# Nanobody variants against ribosomal RNA large subunit methyltransferase H

Target, bacterial ribosomal RNA large subunit methyltransferase H: MFQSLRIKLIVVGKTKTSYIQQGVDDFLERLSRYAQVEMTVVKPVVKHPEGQILTLEGENLLKKVAPDDYVVALDRKGRQFNSEQFSRFFVECMNKGRSHIAFIIGGQLGLAEDVQQKANMVLSLSAMTFTHDMSRLILLEQIYRAMTILHGEPYHR

Starting nanobody, numbered sequentially along its chain: QLQLVESGGGLVQAGGSMRLSCAASRNIREYQMGWHRQAPGKQRELVAKIIAGYPSYADSVKGRFTISRDNTKNTVYLQMNSLKVEDTAVYYCAALAWNSNTAYWGQGTQVTVSS

Backbone model:
């Protein structure tokens, strides 16, 4: 089926650091010619034991997933791609009729295991740990890089 | 506005080959490109598409049809081999923007396969 590419980032809490938010906004703008891209923010859970925070934030994140979304959960233990492989991931999704892709990034305590088990795929940006704010920026930059590879435009070397 | 113009259709005997061309007025890299067909009394169906150089095909044409593109000529091709009477249809070139559900269609070219 012919369908446009839609990418949704579902994240916990607003981006707090201004330079990260500026970078996020820049890549969202750059991506707009390649896909319909949006960031959906769920409220952080506060004043609970950490296990409850993870569970409640996980539930709130999953409520933002649409029935036709292909769900990619971010966790450092997930599958890693190089840039060319990540570009091919998008092509394979589009060829399989999976034109709506939702990336889920956890809050400060990470992402509940239940969310990862319900996802279609678990993606690792790196074996290293990044803050959840920085993960948003890095993910958007990598998506942009994948789009430039896919479209044959200069950016990736 | 993207404009698409198909050419190469006509009459061919069963078992024959034919190549369709679709000339685009703008850079085809910015679009998902494909071919659809509509036989008399039937709904329009996807025949082939090409996404970033990766083709995919309807089951009814796999192994017989090949989609390709030439970015320098802004042209998409459909090579049709081992043609069958049931391949008779109007063939349409189509383009879909990556970031919207806006589709552009050519006017179509008739392909008639005689027994």
């Amino acid at each position: 089926m012919f369908q446009s590419l839609r990418i949704k980032l579902i994240v916990v809490g607003k981006t707090k650091t201004s330079y990260i938010q500026q970078g996020v906004d820049d890549f969202l703008e750059r991506l707009s010619r390649y896909a319909q891209v949006e960031m959906t923010v769920v409220k952080p859970v506060v004043k609970h034991p950490e296990g409850q925070i993870l569970t409640l934030e996980g539930e709130n994140l999953l409520k933002k997933v649409a029935p036709d979304d292909y769900v990619v959960a971010l966790d450092r233990k997930g599958r890693q791609f190089n840039s060319e492989q990540f570009s091919r991931f998008f092509v394979e999704c589009m060829n399989k009729g999976r034109s709506h892709i939702a990336f889920i990034i956890g809050g400060q305590l990470g992402l509940a295991e239940d969310v990862q088990q319900k996802a279609n795929m678990v993606l690792s940006l790196s074996a290293m740990t990044f803050t959840h704010d920085m993960s948003r920026l890095i993910l958007l930059e990598q998506i942009y890089r994948a789009m430039t590879i896919l479209h044959g435009e200069p950016y990736h070397r | 506005q993207l404009q698409l113009v198909e050419s190469g259709g006509g009459l061919v005997q069963a078992g024959g080959s034919m190549r369709l061309s679709c000339a685009a007025s703008r850079n085809i890299r910015e679009y998902q490109m494909g071919w659809h067909r509509q036989a008399p009394g039937k709904q329009r169906e996807l025949v082939a598409k090409i996404i970033a150089g990766y083709p995919s095909y309807a089951d009814s044409v796999k192994g017989r049809f090949t989609i390709s593109r030439d970015n320098t000529k802004n042209t998409v091709y459909l090579q049709m081999n081992s043609l069958k009477v049931e391949d008779t249809a109007v063939y349409y070139c189509a383009a879909l923007a990556w970031n919207s559900n806006t589709a552009y269609w050519g006017q179509g070219t008739q392909v008639t396969v005689s027994s």

All structures and binding outcomes here are computed rather than measured.

## 1. S56→A

What would you expect S56→A to do to binding? Probably nothing: predicted binding is about the same, and the starting design remains the running best.

In CDR2, serine and alanine alike only graze the target's N95, so the hydroxyl seems dispensable here. Elsewhere, binder R29 gains a hydrogen bond to the backbone of target G152, without evident benefit.

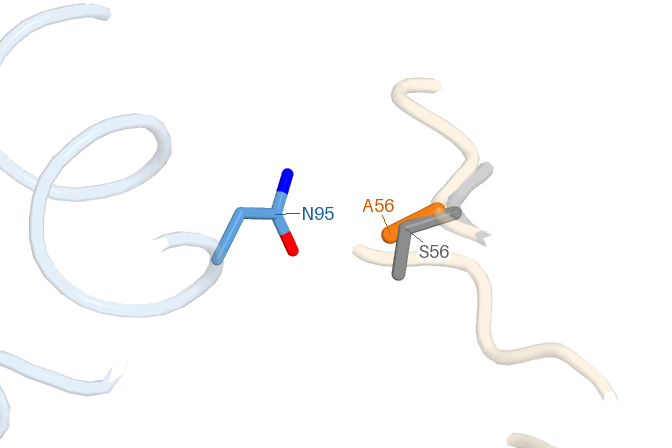
S56→A beside target N95, with the old side chain gray, the new one orange and the target blue. Throughout, dashed lines are the polar contacts of just the one model drawn; the text follows the consensus of the predictions, so the two can differ.

## 2. R29→G/A52→S/A94→G

How does R29→G/A52→S/A94→G look for binding? Unremarkable, with predicted binding essentially unchanged, so the swaps are left behind.

The backbone of G29 in CDR1 hydrogen-bonds to target H151, and S52 in CDR2 bonds to the backbone of target L150. However, binder positions 94 and 49 lose their packing against target F2, and binder I51 loses target M94. Gains and losses may cancel.

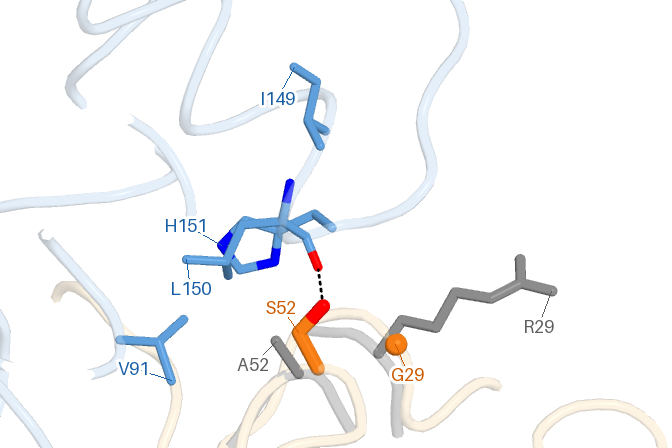
A52→S and R29→G with target V91, I149, L150 and H151.

## 3. G34→Q

How would you characterise the effect of G34→Q? Unfavourable: predicted binding suffers.

G34 in CDR1 lies just within reach of target F2. With glutamine there, the nanobody cannot be placed reliably, perhaps because there is no room for a long polar side chain.

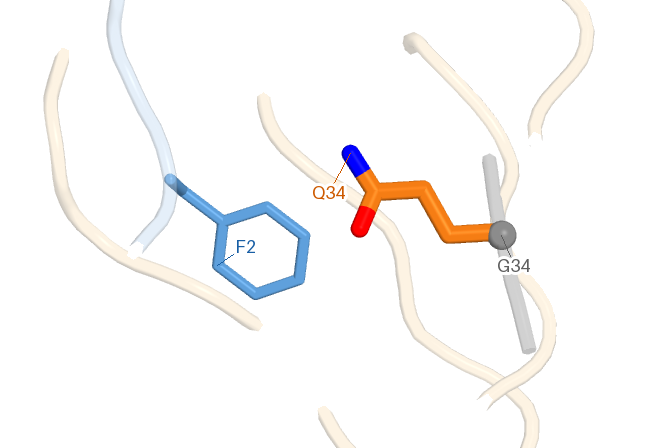
G34→Q with target F2.

## 4. Y54→G

Is Y54→G likely to reinforce the interaction? No, it is predicted to undermine it severely.

Y54 in CDR2 rests against the target's helical residues R88 and V91. Glycine removes the entire ring and adds flexibility, and no dependable binding mode emerges. The tyrosine probably helps anchor this loop.

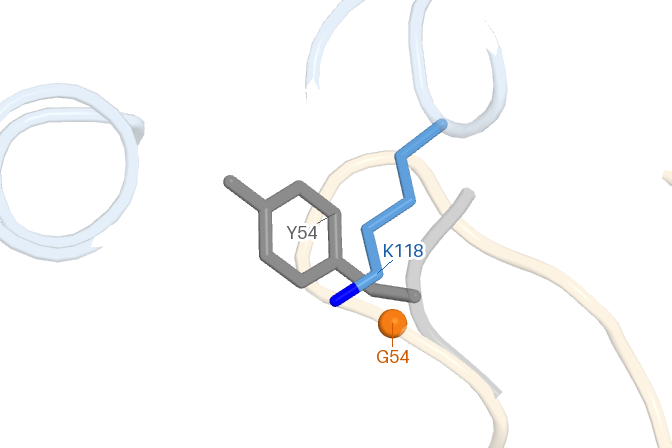
Y54→G, with the old binder laid onto the new pose and target K118 drawn.

## 5. S100→T

Does the S100→T variant bind less well than the running best? No, about as well in the prediction, and serine stays.

Either residue in this CDR3 position only brushes target S4 and Q36, so the extra methyl apparently finds little to grip. Binder W98 loses contact with target M94 at no clear cost.

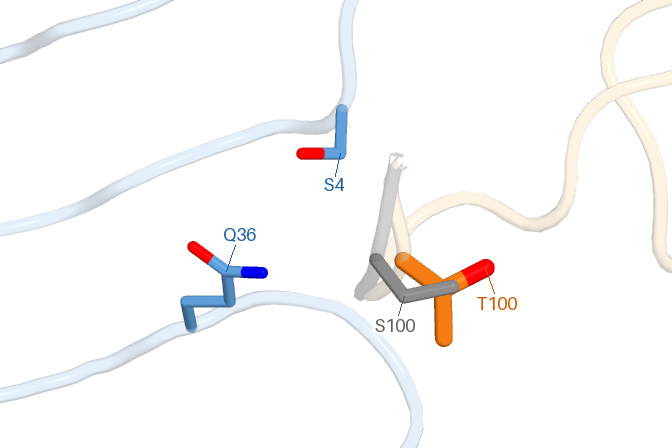
S100→T with target S4 and Q36.

## 6. Q32→I

What, if anything, should Q32→I do to binding? It is predicted to strengthen it, and this variant becomes the running best.

Q32 in CDR1 lies against target F2 and hydrogen-bonds to the backbone of target Q3. Isoleucine gives up that bond but keeps the packing, and its hydrocarbon side chain plausibly suits the phenyl ring better. Binder L96 and the backbone of binder S100 also gain contacts with target S4.

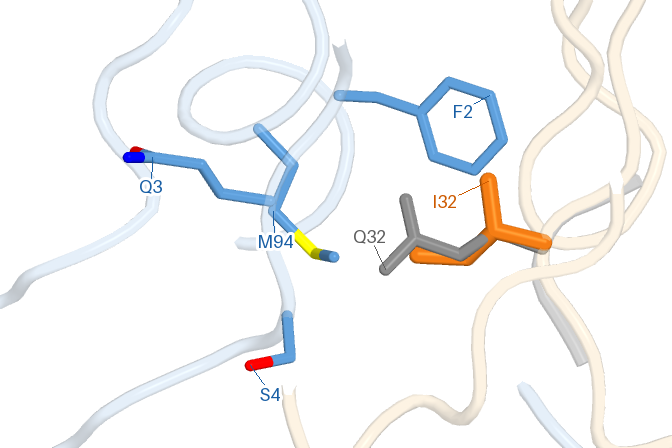
Q32→I with target F2, Q3, S4 and M94.

## 7. Y54→W

How does Y54→W look for binding? Poor; modelled binding deteriorates.

Tryptophan meets target R88 and V91 just as tyrosine does, while binder K49 loses its contact with target N95. The larger ring may displace its neighbours. Since glycine also fares badly, the position seems to prefer something of tyrosine's size.

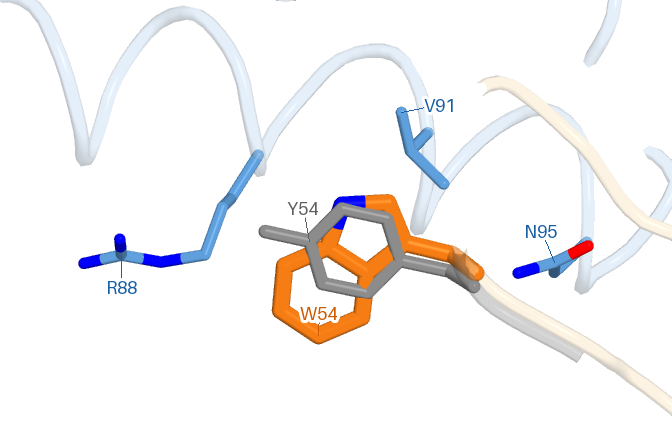
Y54→W with target R88, V91 and N95.

## 8. Y54→R/A97→V/N99→H

What is the effect of Y54→R/A97→V/N99→H? Very unfavourable: predicted binding suffers greatly.

Beforehand, binder Y54 meets target R88 and V91, while in CDR3, A97 skims target S4 and N99 hydrogen-bonds to the backbone of target S32 and R33. The variant has no trustworthy placement. Arginine could repel target R88, and histidine could disrupt those bonds, but no single swap can be blamed.

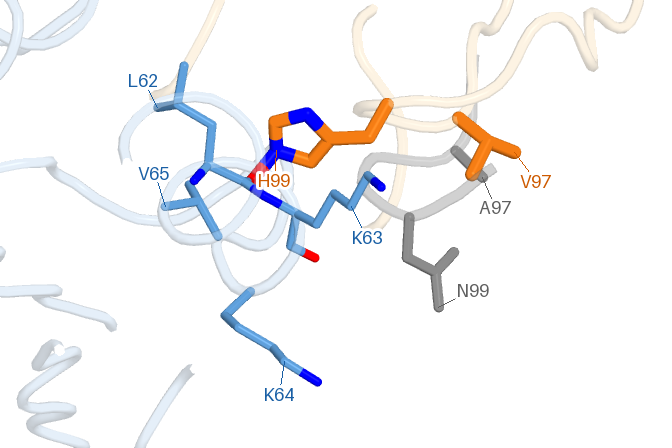
N99→H and A97→V, with the old binder laid onto the new pose and target L62, K63, K64 and V65 drawn.

## 9. W98→F

Is the interaction likely to be reinforced by W98→F? No, it is expected to weaken.

W98 in CDR3 nestles among target L5, M94, L150 and H151. Phenylalanine keeps the backbone hydrogen bond with target L5 and picks up target Y34, but loses the packing against L5 and L150. Binder I51 also loses target V91. The smaller ring probably cannot span this largely hydrophobic patch.

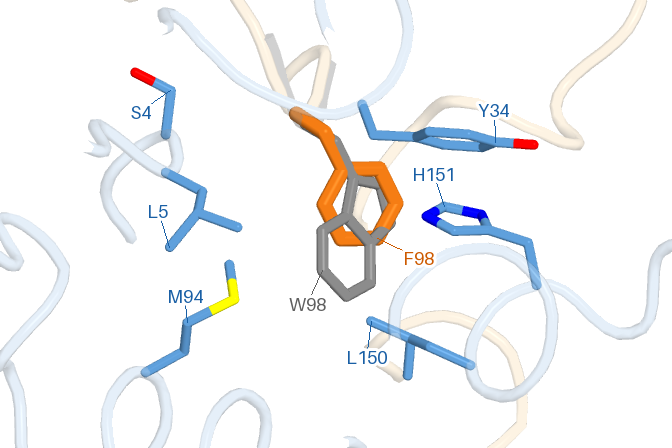
W98→F with target S4, L5, Y34, M94, L150 and H151.

## 10. W98→K

Does the W98→K variant bind less well than the running best? Yes, far less well, according to the prediction.

Lysine replaces the broad ring with a flexible, charged chain, and the modelled complex becomes uncertain. Burying a charge beside target L5, M94 and L150 would likely be costly.

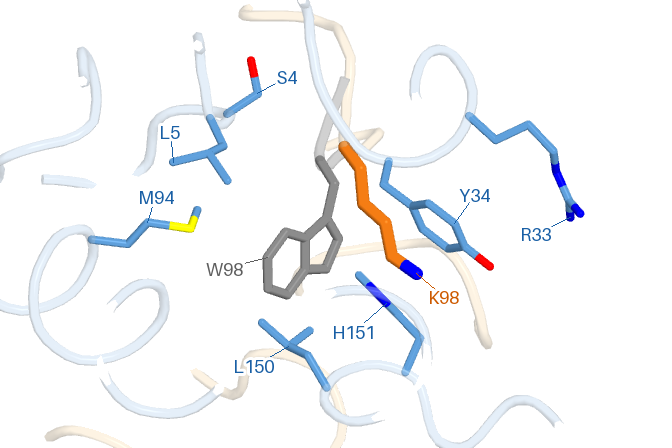
W98→K with target S4, L5, R33, Y34, M94, L150 and H151.

## 11. N99→T

What would you expect from N99→T? Probably much weaker binding, as computed.

Binder N99 hydrogen-bonds to the backbone of target S32 and R33 and sits against R33 and A35. With threonine, no convincing arrangement forms. Though also polar, it is shorter and branched, which suggests that asparagine's reach and amide geometry matter.

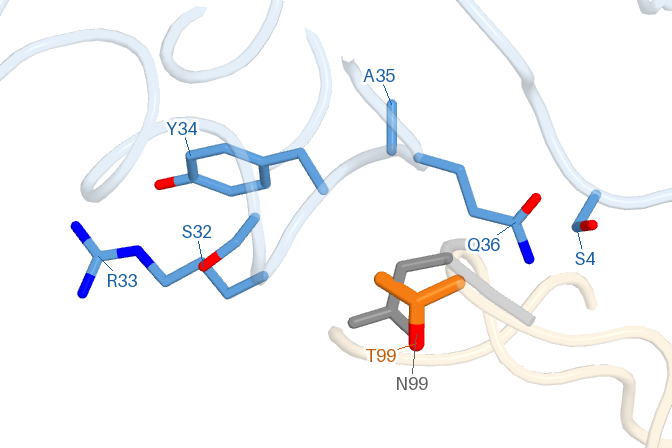
N99→T with target S4, S32, R33, Y34, A35 and Q36.

## 12. R29→G/E30→L/I51→L

How does R29→G/E30→L/I51→L look for binding? Very promising: predicted binding improves greatly, and all three swaps join I32 in the running best.

E30 in CDR1 forms a salt bridge with target R33 but sits near the like charge of target E153. Leucine gives up both interactions and fits against target R33, Y34 and H151. Binder G29 only grazes target H151, which binder A52 now contacts. In CDR2, L51 keeps target M94 but loses V91. Trading mixed electrostatics for packing at position 30 is a plausible explanation, although no variant isolates it.

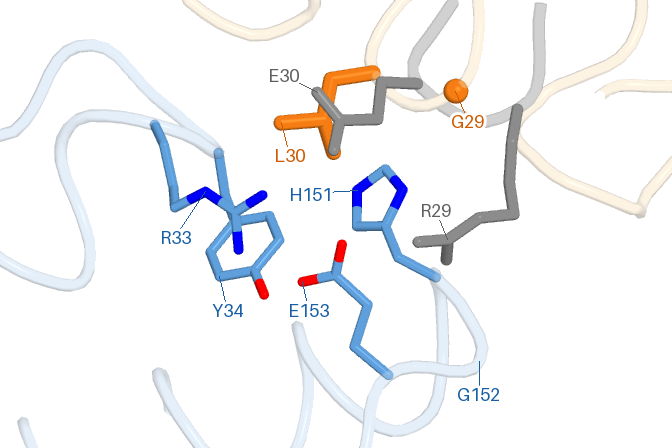
E30→L and R29→G with target R33, Y34, H151, G152 and E153.

## 13. A97→P

How would you characterise A97→P? Favourable: modelled binding improves, and proline is carried into the running best.

Both residues merely skim target S4, so direct contact does not explain the gain. Proline may stiffen CDR3 in a useful shape next to W98. Elsewhere, binder L46 reaches target M1, binder K49 hydrogen-bonds to that residue's backbone, and binder L51 picks up target V91.

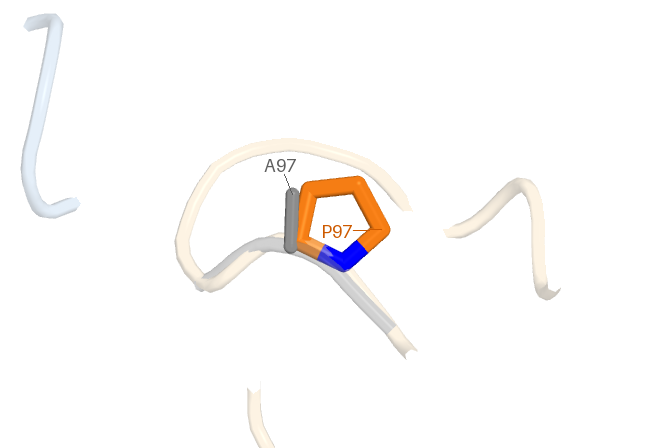
A97→P, with no target residue close enough to be drawn.

## 14. M33→L/K49→Y/W98→H

Is M33→L/K49→Y/W98→H likely to reinforce the interaction? No, the prediction has it heavily undermined.

Position 33 in CDR1 stays at the fringe of target F2. In CDR2, Y49 still meets F2 and bonds to the backbone of target M94, but exchanges a bond to target M1 for one to N95. Binder H98 retains only target Y34 and H151, losing the backbone bond with L5, and binder L30 and L51 shed contacts too. Damage at position 98 would fit the earlier swaps there, though the other two may contribute.

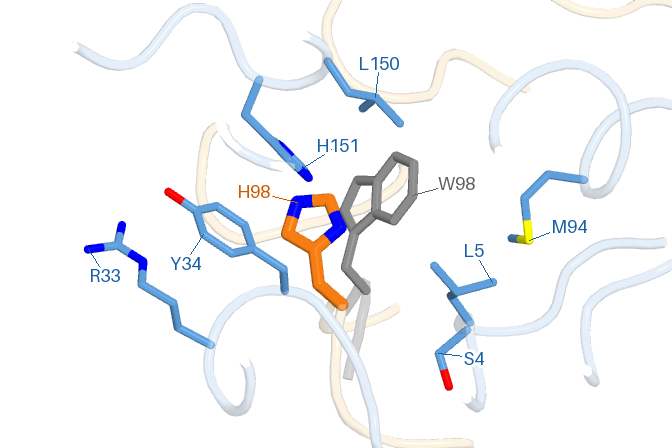
W98→H with target S4, L5, R33, Y34, M94, L150 and H151.

## 15. S100→R

Does the S100→R variant bind less well than the running best? No, it is predicted to bind about as well, and serine is retained.

Arginine makes only glancing contact with target S4, while binder N101 bonds to S4 through its backbone instead of its side chain. As with threonine, position 100 appears peripheral and tolerant.

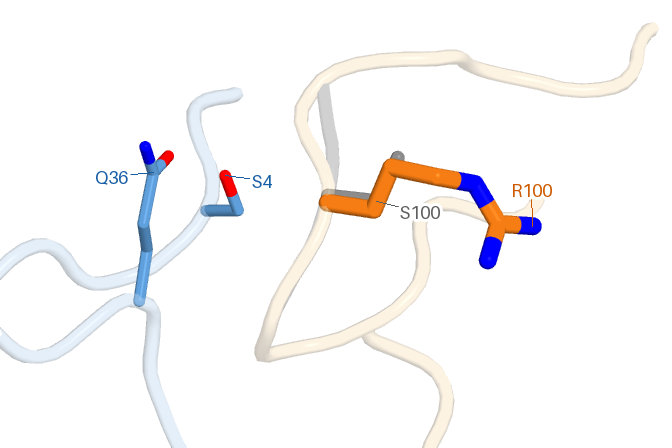
S100→R with target S4 and Q36.

## What this target wants from a binder

The best design carries R29→G/E30→L/Q32→I/I51→L/A97→P. Its interface is modelled with confidence, and it is predicted to bind far better than the start.

Its sequence is: QLQLVESGGGLVQAGGSMRLSCAASRNIGLYIMGWHRQAPGKQRELVAKILAGYPSYADSVKGRFTISRDNTKNTVYLQMNSLKVEDTAVYYCAALPWNSNTAYWGQGTQVTVSS

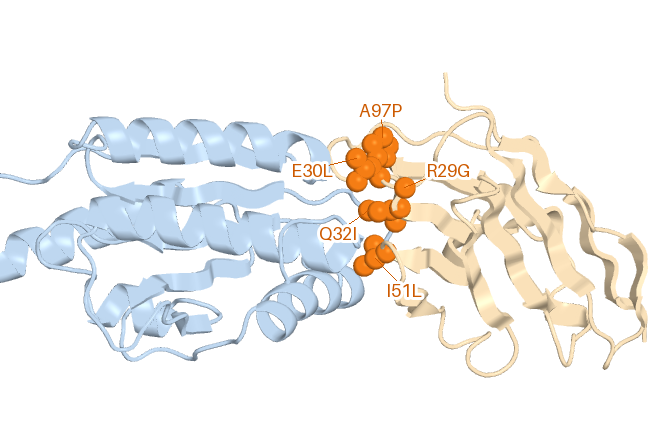
The whole final complex, with the target pale blue, the binder pale orange and side chains that differ from the start as orange spheres.

The predictions favour a largely hydrophobic surround for target F2, supplied by binder I32, H36, L46, A94 and L96, with K49 bonding to the backbone of target M1 and M94. In CDR3, they favour tryptophan at 98 to span target L5, Y34, M94, L150 and H151, asparagine at 99 to bond to the target backbone, and proline at 97. Tyrosine is preferred at binder position 54, against target V91. Leucines at 30 and 51 and glycine at 29 are supported only as a group.

Binder positions 56 and 100 tolerate the swaps tried but gain nothing. The predictions argue against glutamine at 34, glycine or tryptophan at 54, threonine at 99, and a smaller or charged side chain at 98.